Side-chain replacements in a minibinder against a Legionella DUF4142 protein

A tyrosine projects from a helix of the target, a DUF4142 domain-containing protein from Legionella, into a cluster of hydrophobic side chains on a 68-residue helical minibinder. All structures and binding effects described here come from computation and await experimental testing.

The target sequence is: MQNFIKFSLLSSAIIFSSACSMNSTDYLENSTPVPMTAAQKTTDGKIIAGLIALNQNEIAAGQLAETKAVNPSVRNFGQMMVREHGANLSTTETVAQRTGITPINGPVAQTLKYKGRMELAKLKRLNGPAFDKAYIAAMVKGHAEALKLIDNKLMQQAVNPMLRAHLERTRAHVSQHLQQAQAIQQSL

The starting binder is: MSEEELTEEELKLFEELLERFKENPEFIDEFEKYTEEKGLDAWFEENPQAFLKKLVKVYREFKKEKGE

Predicted complex (target, then binder):
Amino acid sequence: MQNFIKFSLLSSAIIFSSACSMNSTDYLENSTPVPMTAAQKTTDGKIIAGLIALNQNEIAAGQLAETKAVNPSVRNFGQMMVREHGANLSTTETVAQRTGITPINGPVAQTLKYKGRMELAKLKRLNGPAFDKAYIAAMVKGHAEALKLIDNKLMQQAVNPMLRAHLERTRAHVSQHLQQAQAIQQSL
Amino acid sequence: MSEEELTEEELKLFEELLERFKENPEFIDEFEKYTEEKGLDAWFEENPQAFLKKLVKVYREFKKEKGE
């Protein structure tokens, strides 16, 4: 009687389902055509361009932290930002390719480019512990703002199911990054 | 009206602004101070288009005050 319970619970699909959902890109393999109006493709195209800009900003700032950070935790976080937002950028481009939705440089992408250029320019002028503190503060603020953008605008507007699944996965990673940045910030 | 979209002239100013951030540290400090004094919000999730319109307007005013 005891042996039946052990194997059933430990191997239950709950653990595997959660891990697959959070870390999986299985949604890229669902290439079933989805009927969309031209207006819906424009909306999703603007969302895709926004995600591209968001990832490019984090990659650029992370690359700067790889070379300028003096605190090892800050430098390692910068390296993680380059890797994980690089992977997300590649997946975002694959979503555009698989769905046939062209990225459109709309207001979300344009404002994110402005913010990223302003922040990068400010970070480039800083050195030592001042750099570390400013970089982590920018990462906390930027990721918190990205969560709000995804929740309050992008997810509300997104139509294509593959893009929606990608937004859900992106949100989960951005949330995890925010928690990690906040922990580092408290240690500085 | 579609004040929502940037005009061709406004897009050119916007792209010029982004390029200046790459090239000149003193411009960045001056422009950031100027935008803060003008109450330009750093975040825009509710209305990115309104933010862009205000940003370009503020940049045009900045250039005029600098004699550009």

That tyrosine is Tyr114, and every residue numbered above 100 likewise belongs to the target. Each candidate carries replacements in the parent sequence, meaning the best binder so far.

The first candidate changes aspartate 29 to asparagine and phenylalanine 51 to leucine. Asp29, on helix 2, forms a salt bridge with Arg125, while Phe51, on helix 3, lies against Thr111 and Tyr114. Predicted affinity drops sharply. Asn29 offers Arg125 only a hydrogen bond, and Leu51 no longer reaches Tyr114. Either the lost charge pairing or the lost aromatic packing could be responsible.

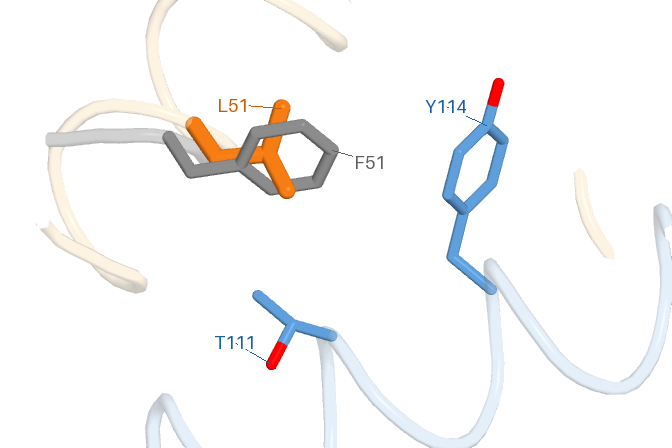
Phenylalanine 51 to leucine beside Thr111 and Tyr114, with the old side chain gray, the new one orange and target residues blue. Dashes in these pictures mark polar contacts in a single prediction; the discussion ignores those that don't recur across predictions.

Glutamate 32 to aspartate shortens a helix 2 side chain that pairs with Lys122. This leaves modelled affinity essentially unchanged. Asp32 keeps the salt bridge and also touches Met118, so either length of acid appears adequate.

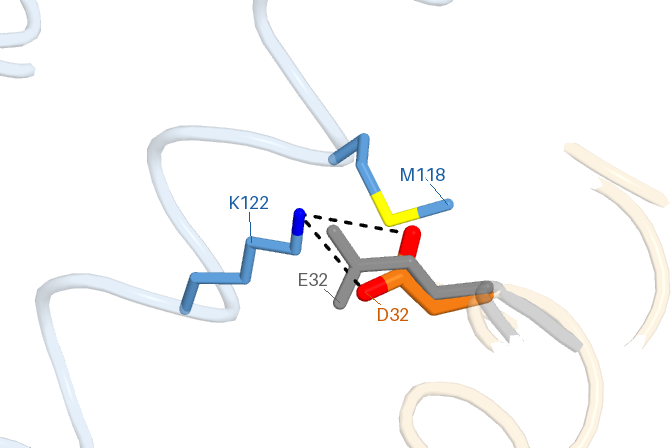
Glutamate 32 to aspartate, with Met118 and Lys122.

On helix 3, proline 48 to leucine accompanies glutamine 49 to asparagine. Pro48 contacts Pro107, Val108 and Lys153, and Gln49 touches Pro107. For this candidate, predicted affinity rises, and both replacements enter the parent sequence. The old contacts at both positions persist, Leu48 adds Thr111 as Leu52 leaves it, and binder Glu5 reaches Pro107. Leucine may cover this largely nonpolar patch better, although neither replacement is tested alone.

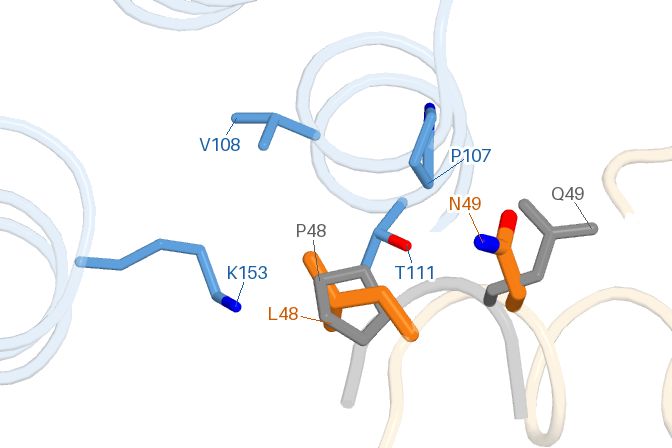
Proline 48 to leucine and glutamine 49 to asparagine, with Pro107, Val108, Thr111 and Lys153.

Lysine 22 to arginine alters a helix 1 residue that only grazes Arg117. Computed affinity is flat. Arg22 stays equally peripheral, consistent with one positive charge replacing another.

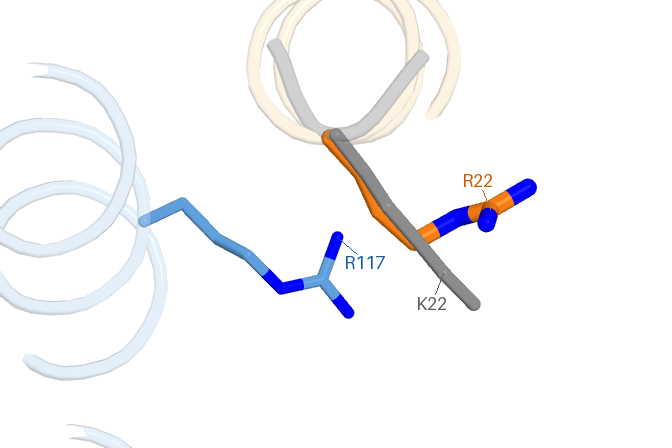
Lysine 22 to arginine near Arg117.

Phenylalanine 21 to isoleucine removes a helix 1 ring resting on Tyr114, Arg117 and Met118. The replacement raises predicted affinity and is carried forward. Ile21 keeps the same partners, while Glu32 gains contact with Met118 and binder Glu45 hydrogen-bonds to Asn152. The smaller, branched side chain may let the surrounding surfaces settle together.

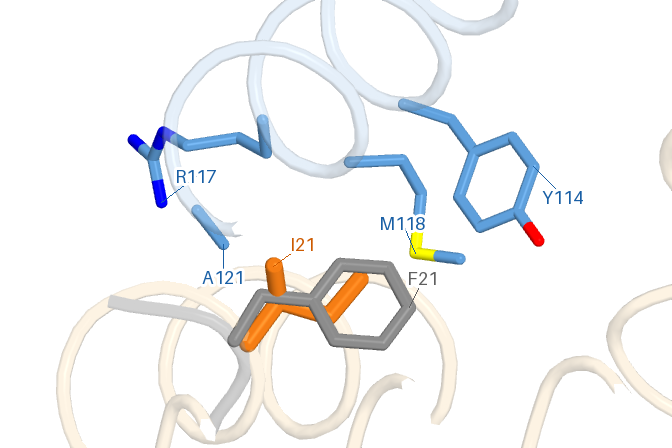
Phenylalanine 21 to isoleucine among Tyr114, Arg117, Met118 and Ala121.

The next candidate combines leucine 18 to tyrosine with glutamate 45 to histidine. Leu18, on helix 1, meets Lys113, Tyr114 and Arg117, while Glu45, in a loop, touches Leu149 and hydrogen-bonds to Asn152 and Lys153. Relative to the parent sequence, expected affinity falls steeply. The binder adopts a different pose, with Tyr18 against Lys115 and hydrogen-bonded to Glu145, and His45 lacking a steady partner. Crowding at position 18 or loss of the loop's hydrogen bonds might explain the shift.

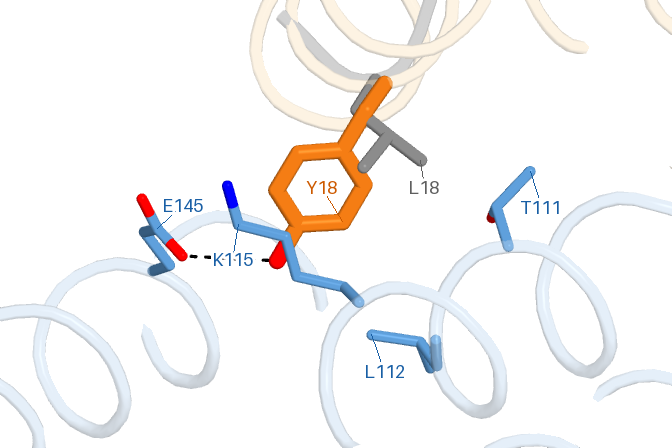
Leucine 18 to tyrosine, with the old binder overlaid on the new pose near Thr111, Leu112, Lys115 and Glu145.

Lysine 22 to aspartate and glutamate 23 to lysine reverse adjacent charges on helix 1, where Lys22 skims Arg117 and Glu23 has no lasting target contact. Predicted affinity shows little change. Lys23 remains unengaged and Asp22 forms a salt bridge with Arg117, but the backbone hydrogen bond between Leu18 and Arg117 disappears, perhaps offsetting the gain.

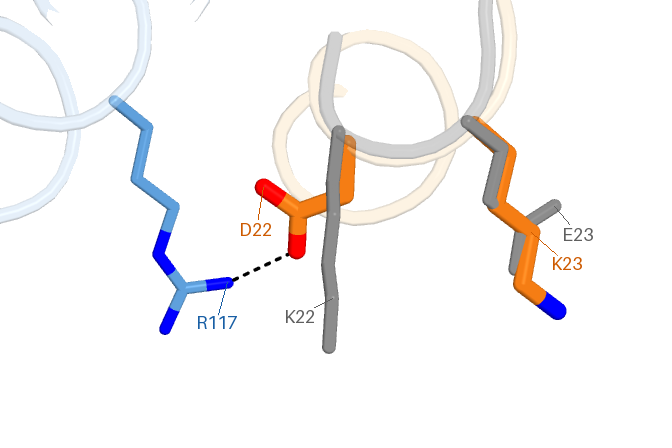
Lysine 22 to aspartate and glutamate 23 to lysine, with Arg117.

Lysine 22 to aspartate is next paired with tryptophan 43 to glutamate, in the loop where Trp43 lies against Thr111, Lys115 and Glu145. Together they greatly lower modelled affinity. Asp22 again pairs with Arg117, which Leu18 releases, and Glu43 makes no stable target contact, although Phe44 moves onto Thr111, Leu112 and Lys115. A small acid probably cannot replace the broad indole surface, especially near the negative Glu145.

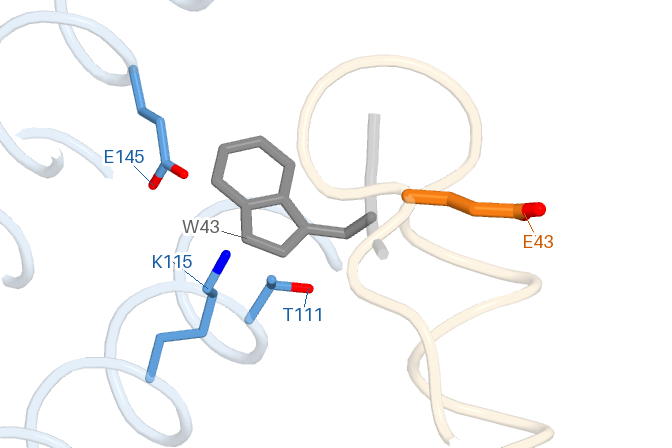
Tryptophan 43 to glutamate, with Thr111, Lys115 and Glu145.

Lysine 22 to aspartate is then made alone, at the fringe of Arg117. For this candidate, predicted affinity stays level. The salt bridge again comes at the expense of the Leu18 backbone hydrogen bond. This points to the replacement of Trp43 as the main cause of the preceding loss.

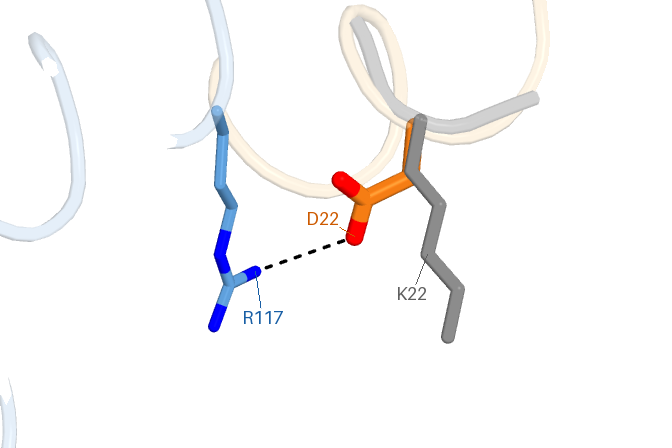
Lysine 22 to aspartate beside Arg117.

Leucine 17 to tyrosine enlarges a helix 1 residue that touches Tyr114. Computed affinity is down substantially. Tyr17 still meets Tyr114, but Ile21 no longer does, suggesting that the larger ring disrupts its neighbor's packing.

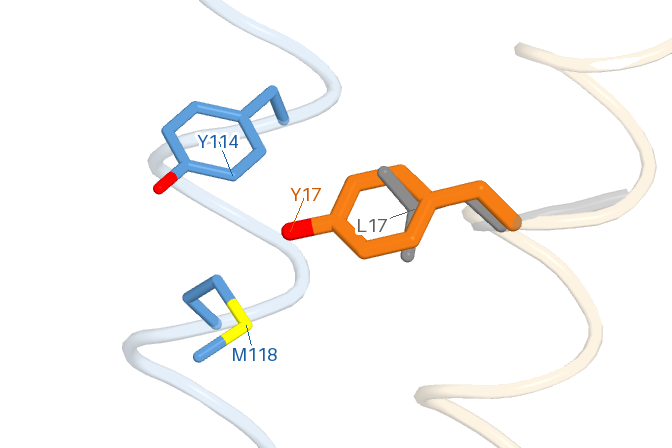
Leucine 17 to tyrosine, with Tyr114 and Met118.

Leucine 55 to tyrosine makes the same exchange on helix 3, where Leu55 also touches Tyr114. It lowers predicted affinity by a wide margin. Tyr55 retains that contact, but Glu5 leaves Pro107 and the Glu45 hydrogen bond to Asn152 is lost. Extra bulk beside Tyr114 may alter how the binder sits.

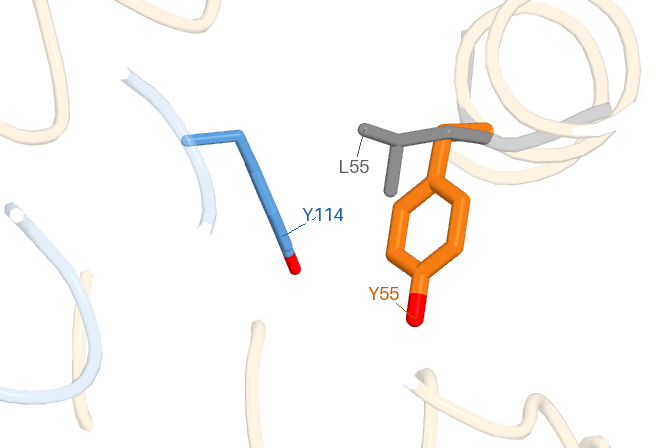
Leucine 55 to tyrosine beside Tyr114.

Leucine 11 to glutamine comes with asparagine 47 to aspartate. Leu11, on helix 1, brushes Asn105 and Gln110, whereas the loop residue Asn47 has no regular target partner. Expected affinity remains close to that of the parent sequence. Gln11 hydrogen-bonds to Gln110 and Asp47 grazes Lys153. New loop contacts may be balanced by losses elsewhere, including that of Leu48 with Thr111.

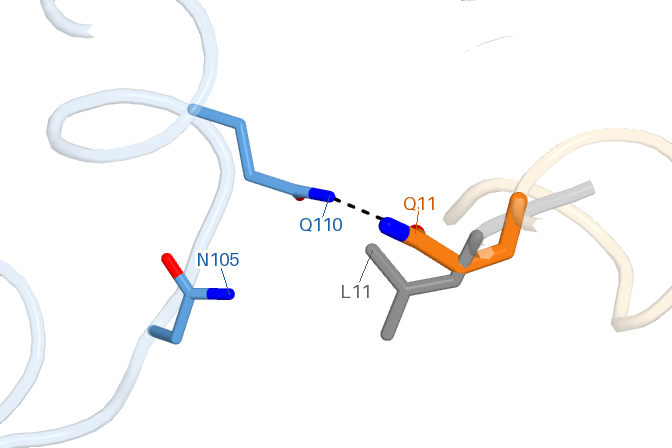
Leucine 11 to glutamine, with Asn105 and Gln110.

Another candidate joins leucine 11 to glutamine with lysine 22 to aspartate, replacing light contacts around Gln110 and Arg117. The affinity prediction is flat. The Gln110 hydrogen bond and Arg117 salt bridge both form, while Glu5 loses Pro107 and Leu18 its backbone hydrogen bond. Polar pairs at the rim may gain little because they compete with water.

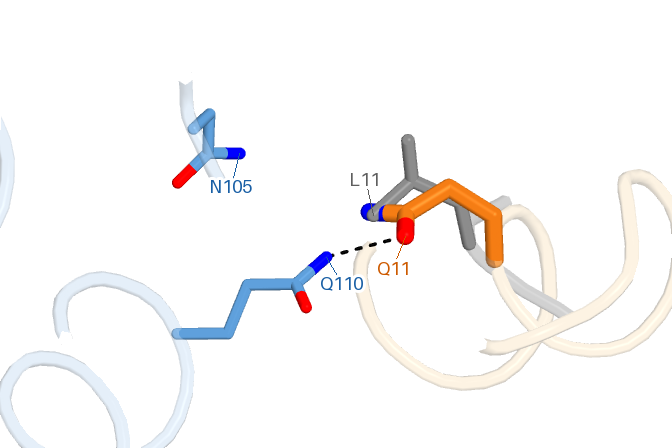
Leucine 11 to glutamine near Asn105 and Gln110.

Lysine 22 to tyrosine places a ring where the lysine scarcely reaches Arg117. This strongly reduces modelled affinity. Tyr22 lies against Arg117, while the Glu5 contact with Pro107 and the Glu45 bond to Asn152 vanish. Those losses also occur in a tolerated candidate, so the contacts do not explain the decline.

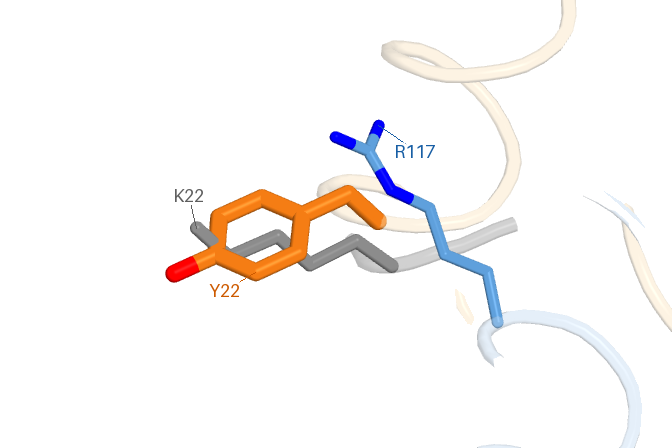
Lysine 22 to tyrosine beside Arg117.

Isoleucine 21 to phenylalanine is combined with leucine 52 to tyrosine. Ile21 contacts Tyr114, Arg117 and Met118, and Leu52, on helix 3, contacts Pro107 and Gln110. Predicted affinity falls far below that of the parent sequence. Phe21 keeps the same partners, but Tyr52 loses Gln110, Ile28 leaves Met118 and Trp43 leaves Glu145. Undoing the earlier gain at position 21 probably contributes, though the share due to Tyr52 is unresolved.

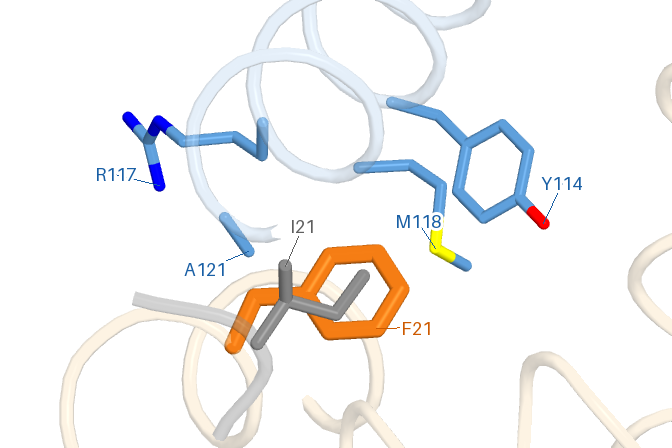
Isoleucine 21 to phenylalanine among Tyr114, Arg117, Met118 and Ala121.

On helix 2, phenylalanine 31 to tyrosine accompanies glutamate 32 to alanine. Phe31 lightly touches Tyr114, while Glu32 meets Met118 and pairs with Lys122. Computed affinity holds steady. Ala32 gives up the salt bridge, and Tyr31 settles against Tyr114 and Met118. Either the new packing compensates or the bridge contributes little.

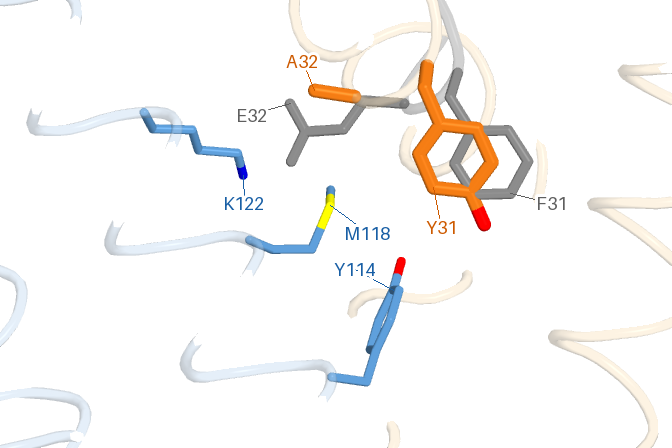
Glutamate 32 to alanine and phenylalanine 31 to tyrosine, with Tyr114, Met118 and Lys122.

Leucine 11 to lysine introduces a charge where leucine skirts Asn105 and Gln110. It leaves predicted affinity about the same. Lys11 only brushes Gln110, as might be expected of a tolerant edge position.

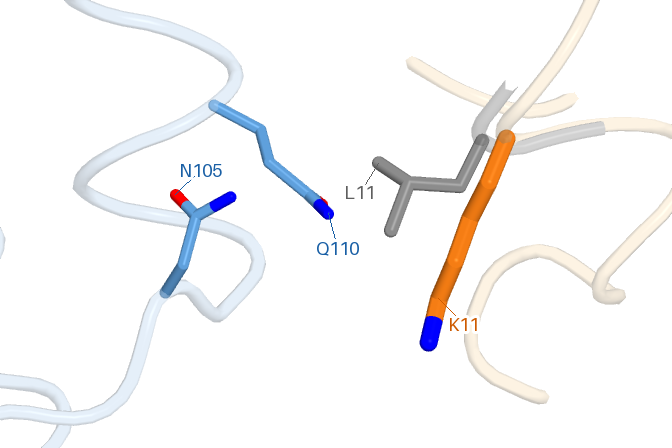
Leucine 11 to lysine, with Asn105 and Gln110.

The best design overall carries proline 48 to leucine, glutamine 49 to asparagine and phenylalanine 21 to isoleucine. It is predicted to bind far better than the starting binder, and its interface is modelled with confidence.

Its sequence is: MSEEELTEEELKLFEELLERIKENPEFIDEFEKYTEEKGLDAWFEENLNAFLKKLVKVYREFKKEKGE

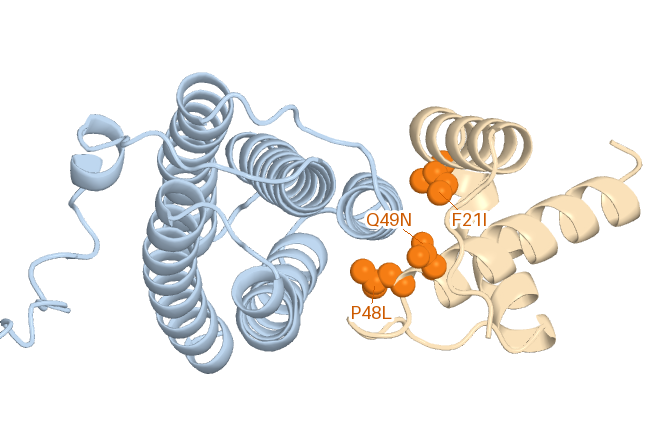
The final complex, with the target pale blue, the binder pale orange and side chains that differ from the start as orange spheres.

The predictions favor a closely fitted hydrophobic cluster around Tyr114, built from binder Phe14, Leu17, Leu18, Ile21, Phe51 and Leu55. Isoleucine is preferred to phenylalanine at position 21, and leucine is strongly preferred to tyrosine at 17 and 55. They also favor Leu48 with Asn49 over the Pro107 patch, and the large aromatic Trp43 against Thr111, Lys115 and Glu145, where an acid is best avoided.

Around this core, the favored design places Asp29 against Arg125 and Glu45 against Asn152 and Lys153. Keeping these, along with Leu18, Phe51 and Leu52, is prudent, although the evidence for each comes only from paired replacements. Positions 11, 22 and 32 are more permissive, except for tyrosine at 22, and adding a hydrogen bond at 11 or a salt bridge at 22 brings no clear gain in predicted affinity.